The surface this nanobody covers is largely hydrophobic: side chains from helices and strands gather into a patch, bordered by the target's C-terminal tail. The target is a DUF4440 domain-containing protein from Mycobacteriales.

Target sequence: MNTELMALLDEKAIVDVTIRYATALDTKDWQRLRECFTPDAVARYGVIADCTGVDAIIEQVSDGMDYLAQTQHILTNHVVLLDGDSATCVCYLQAQHLRDNAKPSWNFILAGQYSDSLVRTGDGWRISERSLELWWTAGDPAVIARD

Starting nanobody: QVQLVESGGGLVQAGGSLRLSCAASGNISGFYIVGWYRQTPGSQRELVATILGIDNKIAGNTNYVDSVKGRFTISGDNAKNTVYLQMSSLKPEDTAVYYCNLRLFLGFGRSPENYWGQGTQVTVSS

Modelled complex:
């Protein structure tokens, strides 16, 4: 297998990690979400939270999302840079949040960019660092609050 | 902690204009809504207008109660950390104490923090 084909397979695998992250969130599959990260991963969600370690990431996300009726995280515009057993991946995020499926007009959108550092592990590529840069929001932030 | 200082209230003739200011102090990090509310004696505090912000950026998403649409404009000045309510074509029914509110959303699943100003009286004479 030549070096160019191996690089394409790695790029696909890295993009697939980000997609698994999005689908794990939207199906509330926290075990699958954990598999996207290294155990000591750092996630900087900006205004939302900073998390150190995969346990903190899962706790933050599950506590913040379990009560929402629906979410949809759309990731696009991936740019992957490979460097041996390390990589970076930048992509766009638009994430919809609904509190109540019967009231879809009551919603909150986060939009911005993920910047990821990834490492090759024995179980495949995993995110070791993630930053979210928010560009805009729309709708009602009360959707993501709990009284 | 966030503190809100309101100014710009007063007495004005019907048809006139006033600009209310709400200056915020302290560290504002998160999603937030700045709102103007008003209250007459014997009534509940009513929403007038809101503007959405994130961190140091007032985002420009605005909402107005129907009775003030086309007459009032809410806006922000990021450099001064200040939100304005420009009131035009004032009517006697706009007479009220106007309050600035900041609702700060600190993260998913957390209760928002609420900060209120002291209120400023607007009186519109006929």

Numbering runs sequentially along each chain and follows no antibody scheme. Every structure and every shift in binding described here comes from computation, not experiment. Each mutant is made from the incumbent, the best design so far, and compared with it. Substitutions are always in the binder.

What happens when we change phenylalanine 31 to proline in CDR1 and isoleucine 54 to phenylalanine in CDR2? The modelled interface deteriorates. Phe31 lies against the target's Val47, Ile48, Phe108, Leu110, Leu134, Thr137 and Ile144, while Ile54 meets Val47 and Leu134. The mutant cannot be placed reliably. Proline probably cannot cover so broad a patch, though the two substitutions are not separated.

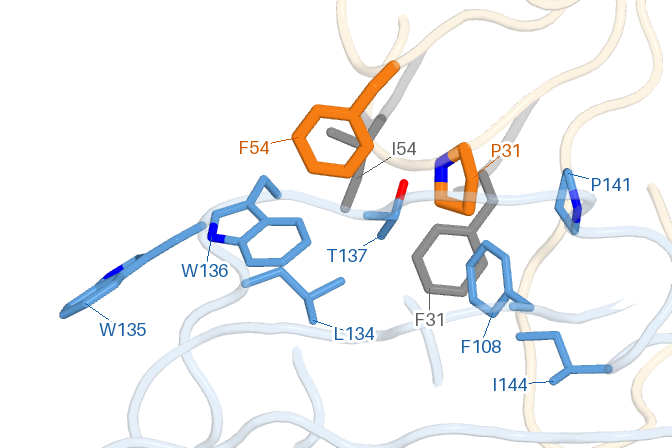
Phenylalanine 31 to proline and isoleucine 54 to phenylalanine, old side chains gray and new orange, with target residues including Leu134 and Thr137 in blue. Only one of the repeated predictions is pictured each time, with dashes for its possible hydrogen bonds; the description keeps to bonds found in a majority of the models.

How about phenylalanine 31 to leucine, with aspartate 55 to leucine in CDR2? The pair is predicted to be deleterious. Asp55 only grazes the target's Val47, so the likelier cost is losing the broad ring of Phe31, even to another hydrophobic residue. No dependable pose is available to check this.

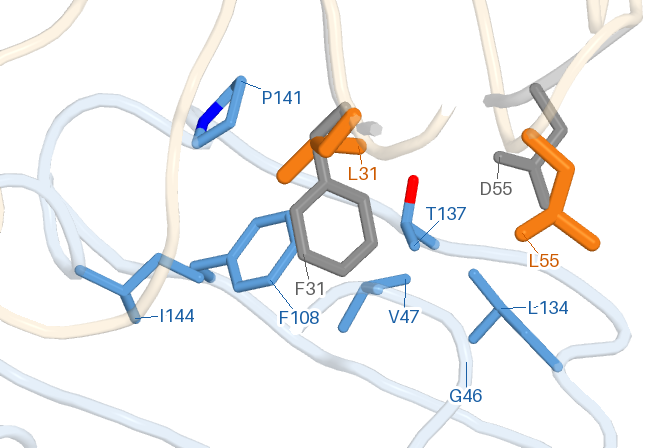
Phenylalanine 31 to leucine and aspartate 55 to leucine, near the target's Val47, Leu134 and Ile144.

In CDR3, what comes of serine 111 to proline and proline 112 to arginine? Predicted binding weakens. Ser111 hydrogen-bonds to the backbone of the target's Arg146, while Pro112 merely brushes the tail. The new arrangement is uncertain, but proline has neither an amide hydrogen nor a hydroxyl and may disturb that pairing.

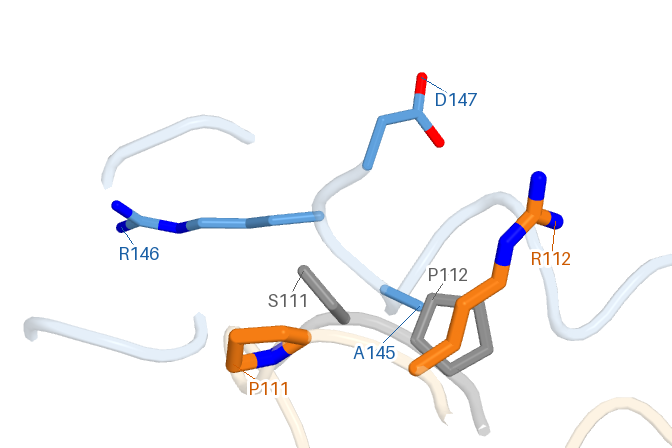
Serine 111 to proline and proline 112 to arginine, beside the target's Ala145, Arg146 and Asp147.

What if CDR2 takes leucine 52 to arginine and isoleucine 54 to phenylalanine? The modelled interface improves, and this mutant becomes the incumbent. Leu52 rests on the target's Pro141, whereas Arg52 hydrogen-bonds to the backbone of Gly139. Phe54 gives up the target's Val47 but spreads over Leu134, Trp136 and Thr137. The polar bond, the wider ring or both may be responsible.

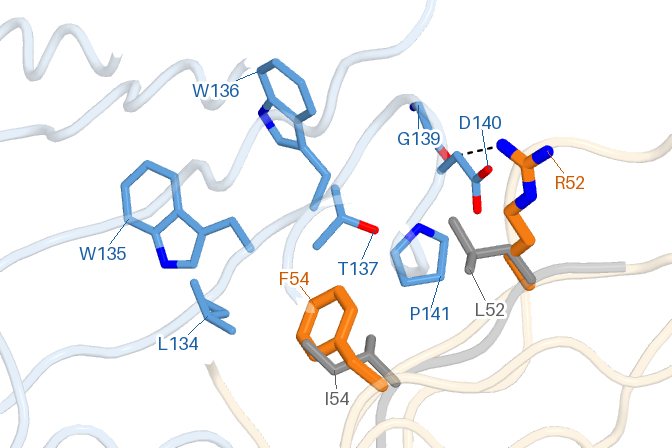
Leucine 52 to arginine and isoleucine 54 to phenylalanine, with the target's Leu134, Trp136 and Gly139.

How does CDR3 respond to phenylalanine 108 to isoleucine and arginine 110 to tryptophan? The modelled interface deteriorates sharply. The binder's Phe108 sits in a pocket formed by the target's Ile48, Gly64, Met65, Leu68, His97, Leu110 and Ile144, and Arg110 pairs backbones with the target's Arg146. Isoleucine plausibly underfills the pocket, although the mutant yields no trustworthy pose.

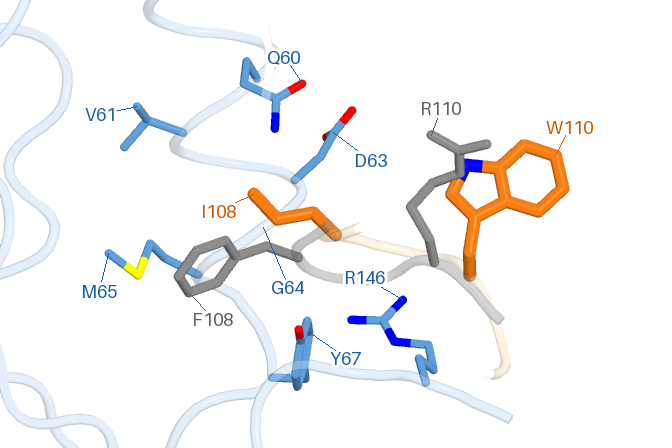
Phenylalanine 108 to isoleucine and arginine 110 to tryptophan, laid onto the earlier design's pose near the target's Gly64, Met65 and Arg146.

What would you expect of isoleucine 33 to leucine in CDR1 and leucine 106 to phenylalanine in CDR3? Together they are predicted to be strongly deleterious. Ile33 leans on the target's Pro141, and Leu106 skims Val47 and Ile48. These modest contacts do not explain so large a loss, and the mutant's placement is unresolved.

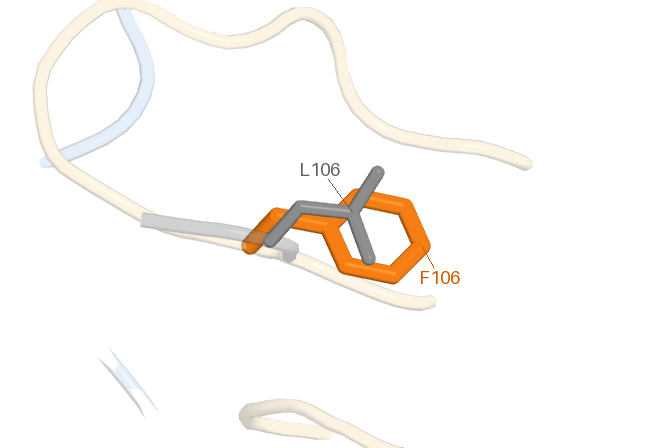
Leucine 106 to phenylalanine, with no target residue close enough to draw.

Where do serine 29 to phenylalanine and glycine 30 to phenylalanine, both in CDR1, lead? The modelled interface deteriorates. The original residues hardly reach the target's Val47; both rings now press against it, and Phe30 also reaches Leu134. Meanwhile the binder's Phe31 loses its hold on Val47, Ile48 and Leu134. The newcomers seem to displace a well-seated neighbour.

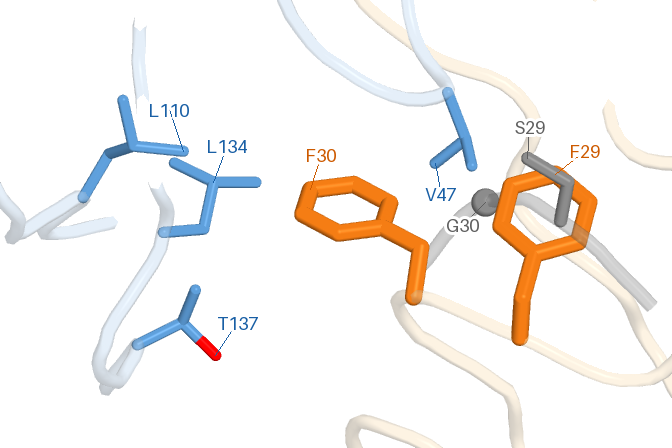
Serine 29 to phenylalanine and glycine 30 to phenylalanine, near the target's Val47 and Leu134.

And arginine 52 to asparagine, with arginine 110 to lysine? This combination is predicted to be beneficial, and both substitutions are carried forward. Asn52 keeps the hydrogen bond to the target's Gly139, and Lys110 keeps the backbone pairing with Arg146. Smaller side chains suffice for these bonds, but the unchanged contacts leave the gain unexplained.

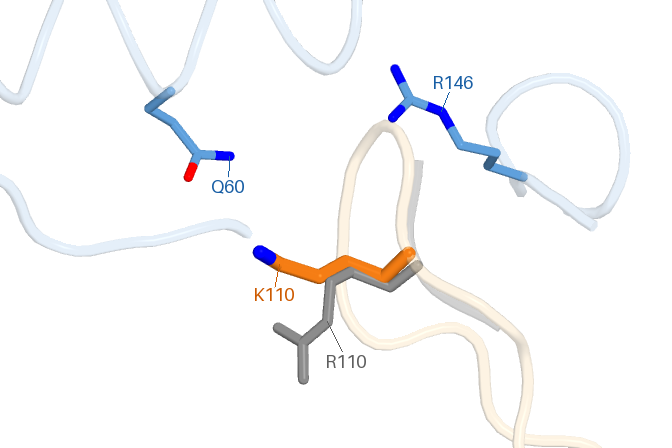
Arginine 110 to lysine, with the target's Gln60 and Arg146.

What follows from phenylalanine 105 to isoleucine and leucine 106 to aspartate in CDR3? The predicted effect is deleterious. Like Phe105, Ile105 covers the target's Pro141, Ala142 and Ala145, while Asp106 just grazes Val47. Elsewhere, Ser111 loses its hydrogen bonds to the target's Arg146, although Asn52 gains contact with Thr137 and Phe54 with Val47. A charge beside hydrophobic surface, or the missing ring, may shift the loop.

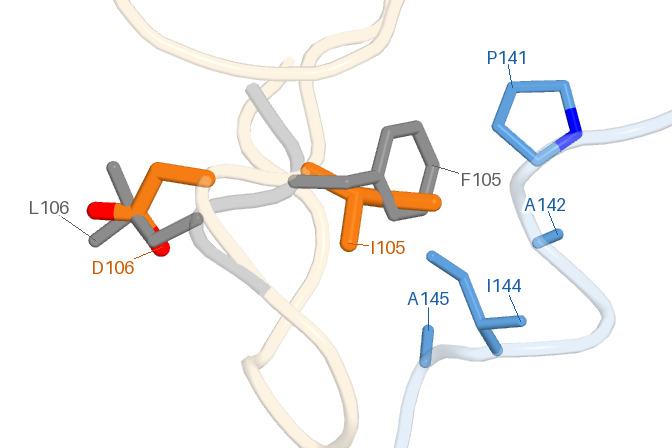
Phenylalanine 105 to isoleucine and leucine 106 to aspartate, near the target's Pro141, Ala142 and Ala145.

How do phenylalanine 54 to tyrosine and, in CDR3, glycine 109 to isoleucine fare? The modelled interface deteriorates badly. In the incumbent, Phe54 lies along the target strand from Leu134 to Thr137, and Gly109 makes a backbone hydrogen bond with the target's Ile144. No convincing pose emerges, so we can only suspect that a branched residue strains the loop or that the hydroxyl fits poorly.

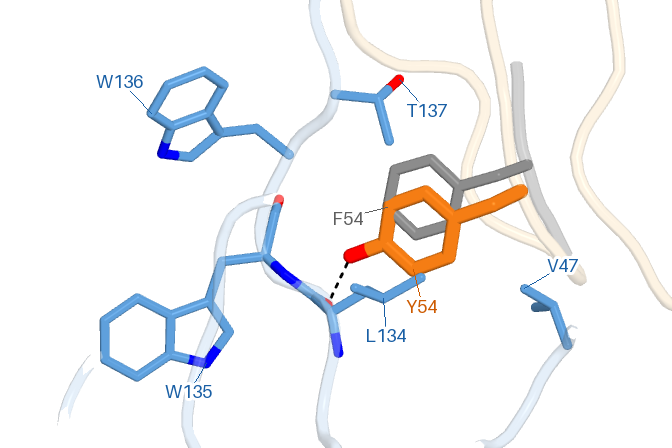
Phenylalanine 54 to tyrosine, beside the target's Val47 and Leu134 through Thr137.

What about phenylalanine 54 to isoleucine and lysine 110 to arginine, both returns to starting residues? A large loss in binding is predicted. Ile54 retains the target's Leu134, Trp136 and Thr137 but loses Trp135, and Arg110 preserves the backbone bond to Arg146. A flat ring may cover the strand better, though this small difference hardly accounts for the whole drop.

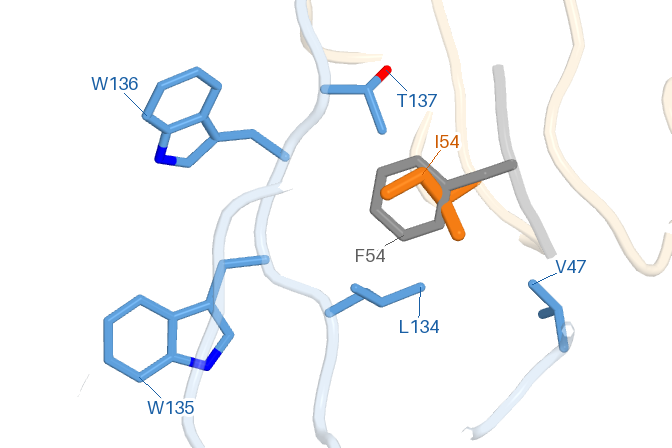
Phenylalanine 54 to isoleucine, with the target's Leu134, Trp135 and Trp136.

Does anything change with leucine 106 to phenylalanine and lysine 110 to phenylalanine? Yes, the modelled interface deteriorates greatly. Phe106, like leucine, only skims the target's Val47 and Ile48, and Phe110 keeps the backbone bond to Arg146. Neither ring finds new packing, but the contacts offer no clear cause for the decline.

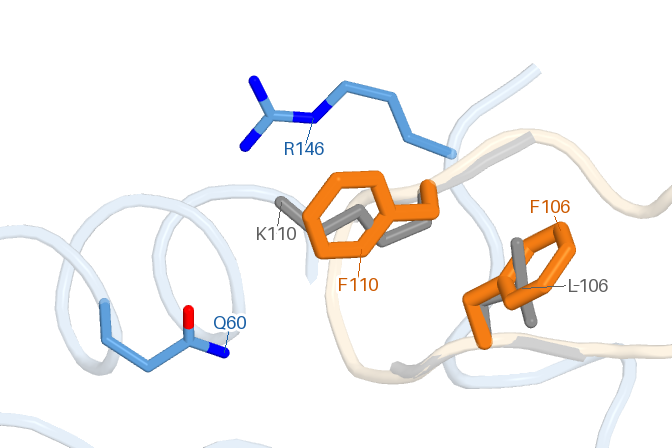
Leucine 106 to phenylalanine and lysine 110 to phenylalanine, with the target's Gln60 and Arg146.

What is the effect of leucine 106 to isoleucine and phenylalanine 108 to leucine? It is predicted to be severely deleterious. Position 106 stays marginal. Leu108 still reaches the target's Ile48, Gly64 and Ile144 but loses Met65, Leu68, His97 and Leu110. A partly emptied pocket is the natural inference: hydrophobic character seems insufficient without the ring's size and shape.

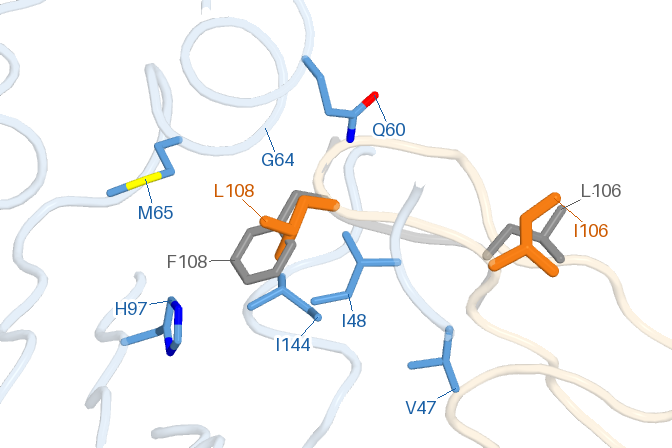
Leucine 106 to isoleucine and phenylalanine 108 to leucine, among the target's Ile48, Met65, His97 and Ile144.

How would you judge aspartate 55 to glycine with serine 111 to arginine? The modelled interface improves, giving a new incumbent. Asp55, by now packed against the target's Val47, gives way to a glycine that scarcely meets it. Arg111 loses serine's hydrogen bonds and only brushes the target's Arg146 and Asp147. Thinner contacts do not explain a gain; extra freedom in CDR2 or attraction to acidic Asp147 might.

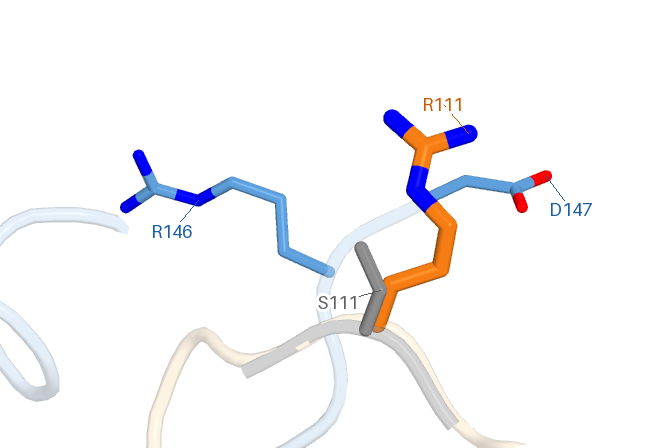
Serine 111 to arginine, beside the target's Arg146 and Asp147.

From there, what do isoleucine 33 to valine and arginine 111 to glycine do? They are predicted to be deleterious. Val33 still rests on the target's Pro141, and Gly111 has just a glancing contact with Ala145. However, the binder's Phe108 loses the target's Leu68, and Lys110 loses its bond to Arg146, suggesting a loosened CDR3.

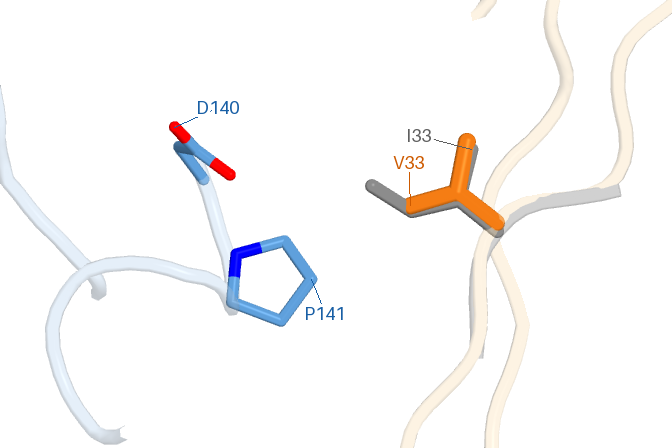
Isoleucine 33 to valine, with the target's Asp140 and Pro141.

What results from phenylalanine 54 to alanine and lysine 110 to tryptophan? The modelled interface deteriorates markedly. Alanine's methyl group surrenders the packing along the strand, barely reaching the target's Val47 and Leu134, while Trp110 maintains the bond to Arg146. The binder's Gly30 gains a backbone bond to Val47, but its Phe108 loses Leu68. The uncovered strand is a likely contributor.

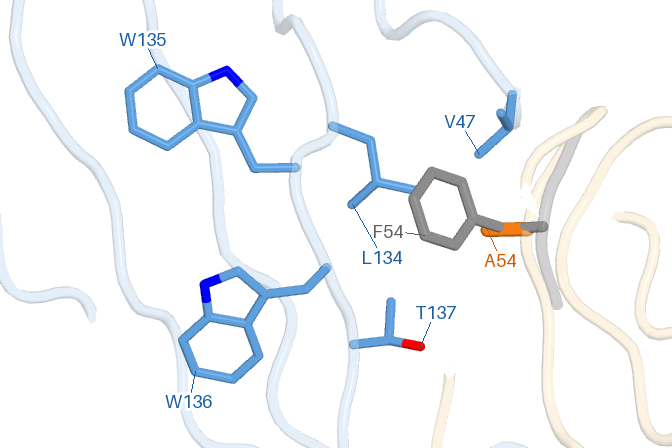
Phenylalanine 54 to alanine, near the target's Val47 and Leu134 through Thr137.

How do glycine 30 to glutamate and leucine 106 to glycine turn out? Binding is predicted to weaken. Gly30 lightly touches the target's Val47, and Leu106 both Val47 and Ile48; neither replacement holds a steady contact. So little is lost directly that altered loop shape may be the better explanation.

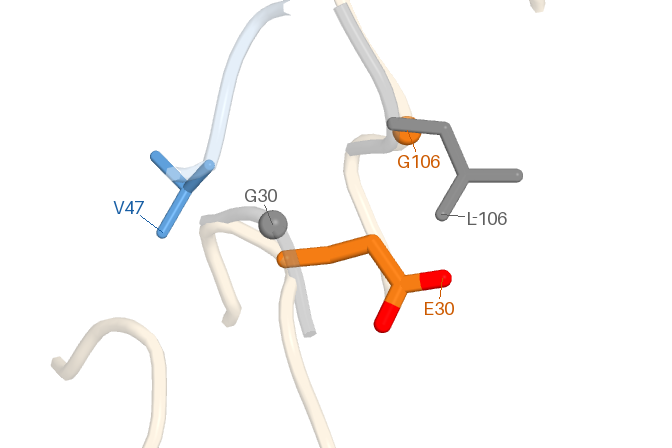
Glycine 30 to glutamate and leucine 106 to glycine, with the target's Val47.

What should we make of glycine 30 to tryptophan and glycine 109 to tyrosine? This mutant is predicted to be highly deleterious. Trp30 turns a light touch into packing on the target's Val47 and Ile48. Tyr109 keeps the backbone bond to the target's Ile144 and adds Asp63, Gly64, Tyr67 and Arg146. The added contacts do not explain the result; perhaps one or both glycines permit conformations that larger residues strain.

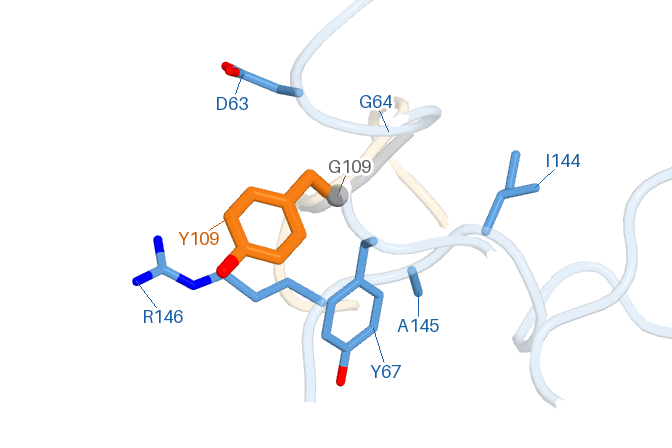
Glycine 109 to tyrosine, among the target's Asp63, Gly64, Tyr67 and Arg146.

The best design overall, predicted to be far better than the start, carries leucine 52 to asparagine, isoleucine 54 to phenylalanine, aspartate 55 to glycine, arginine 110 to lysine and serine 111 to arginine. Its interface is modelled with confidence.

Final sequence: QVQLVESGGGLVQAGGSLRLSCAASGNISGFYIVGWYRQTPGSQRELVATINGFGNKIAGNTNYVDSVKGRFTISGDNAKNTVYLQMSSLKPEDTAVYYCNLRLFLGFGKRPENYWGQGTQVTVSS

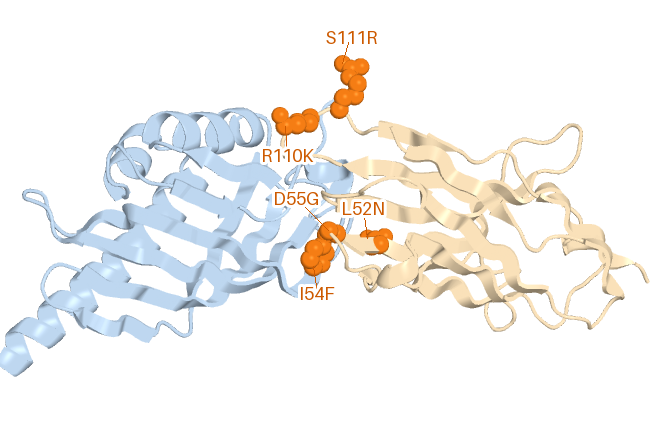
The whole final complex, target pale blue and binder pale orange, with side chains that differ from the start as orange spheres.

What, then, does this target want? The predictions favor phenylalanine at three binder positions: 31 on the patch around the target's Val47 and Ile48, 54 along the strand from Leu134 to Thr137, and 108 in the pocket lined by Met65, Leu68 and His97. The binder's Ile33 and Phe105 add hydrophobic cover over the target's Pro141.

They also favor hydrogen bonds to the target's backbone: from Asn52 to Gly139, and from the main chain of Gly109 and Lys110 to Ile144 and Arg146, respectively. Nearby, the binder's Pro112 rests on the target's Ala145. Gly55 and Arg111 are favored as a pair, despite their faint contacts.

The predictions argue against shrinking those rings, adding bulk at glycines 30 and 109, putting aromatics at 106 or 110, and placing proline or glycine at 111. Because the substitutions come in pairs, each single-position preference remains an inference. Here, keeping existing anchors seated appears to matter more than accumulating contacts.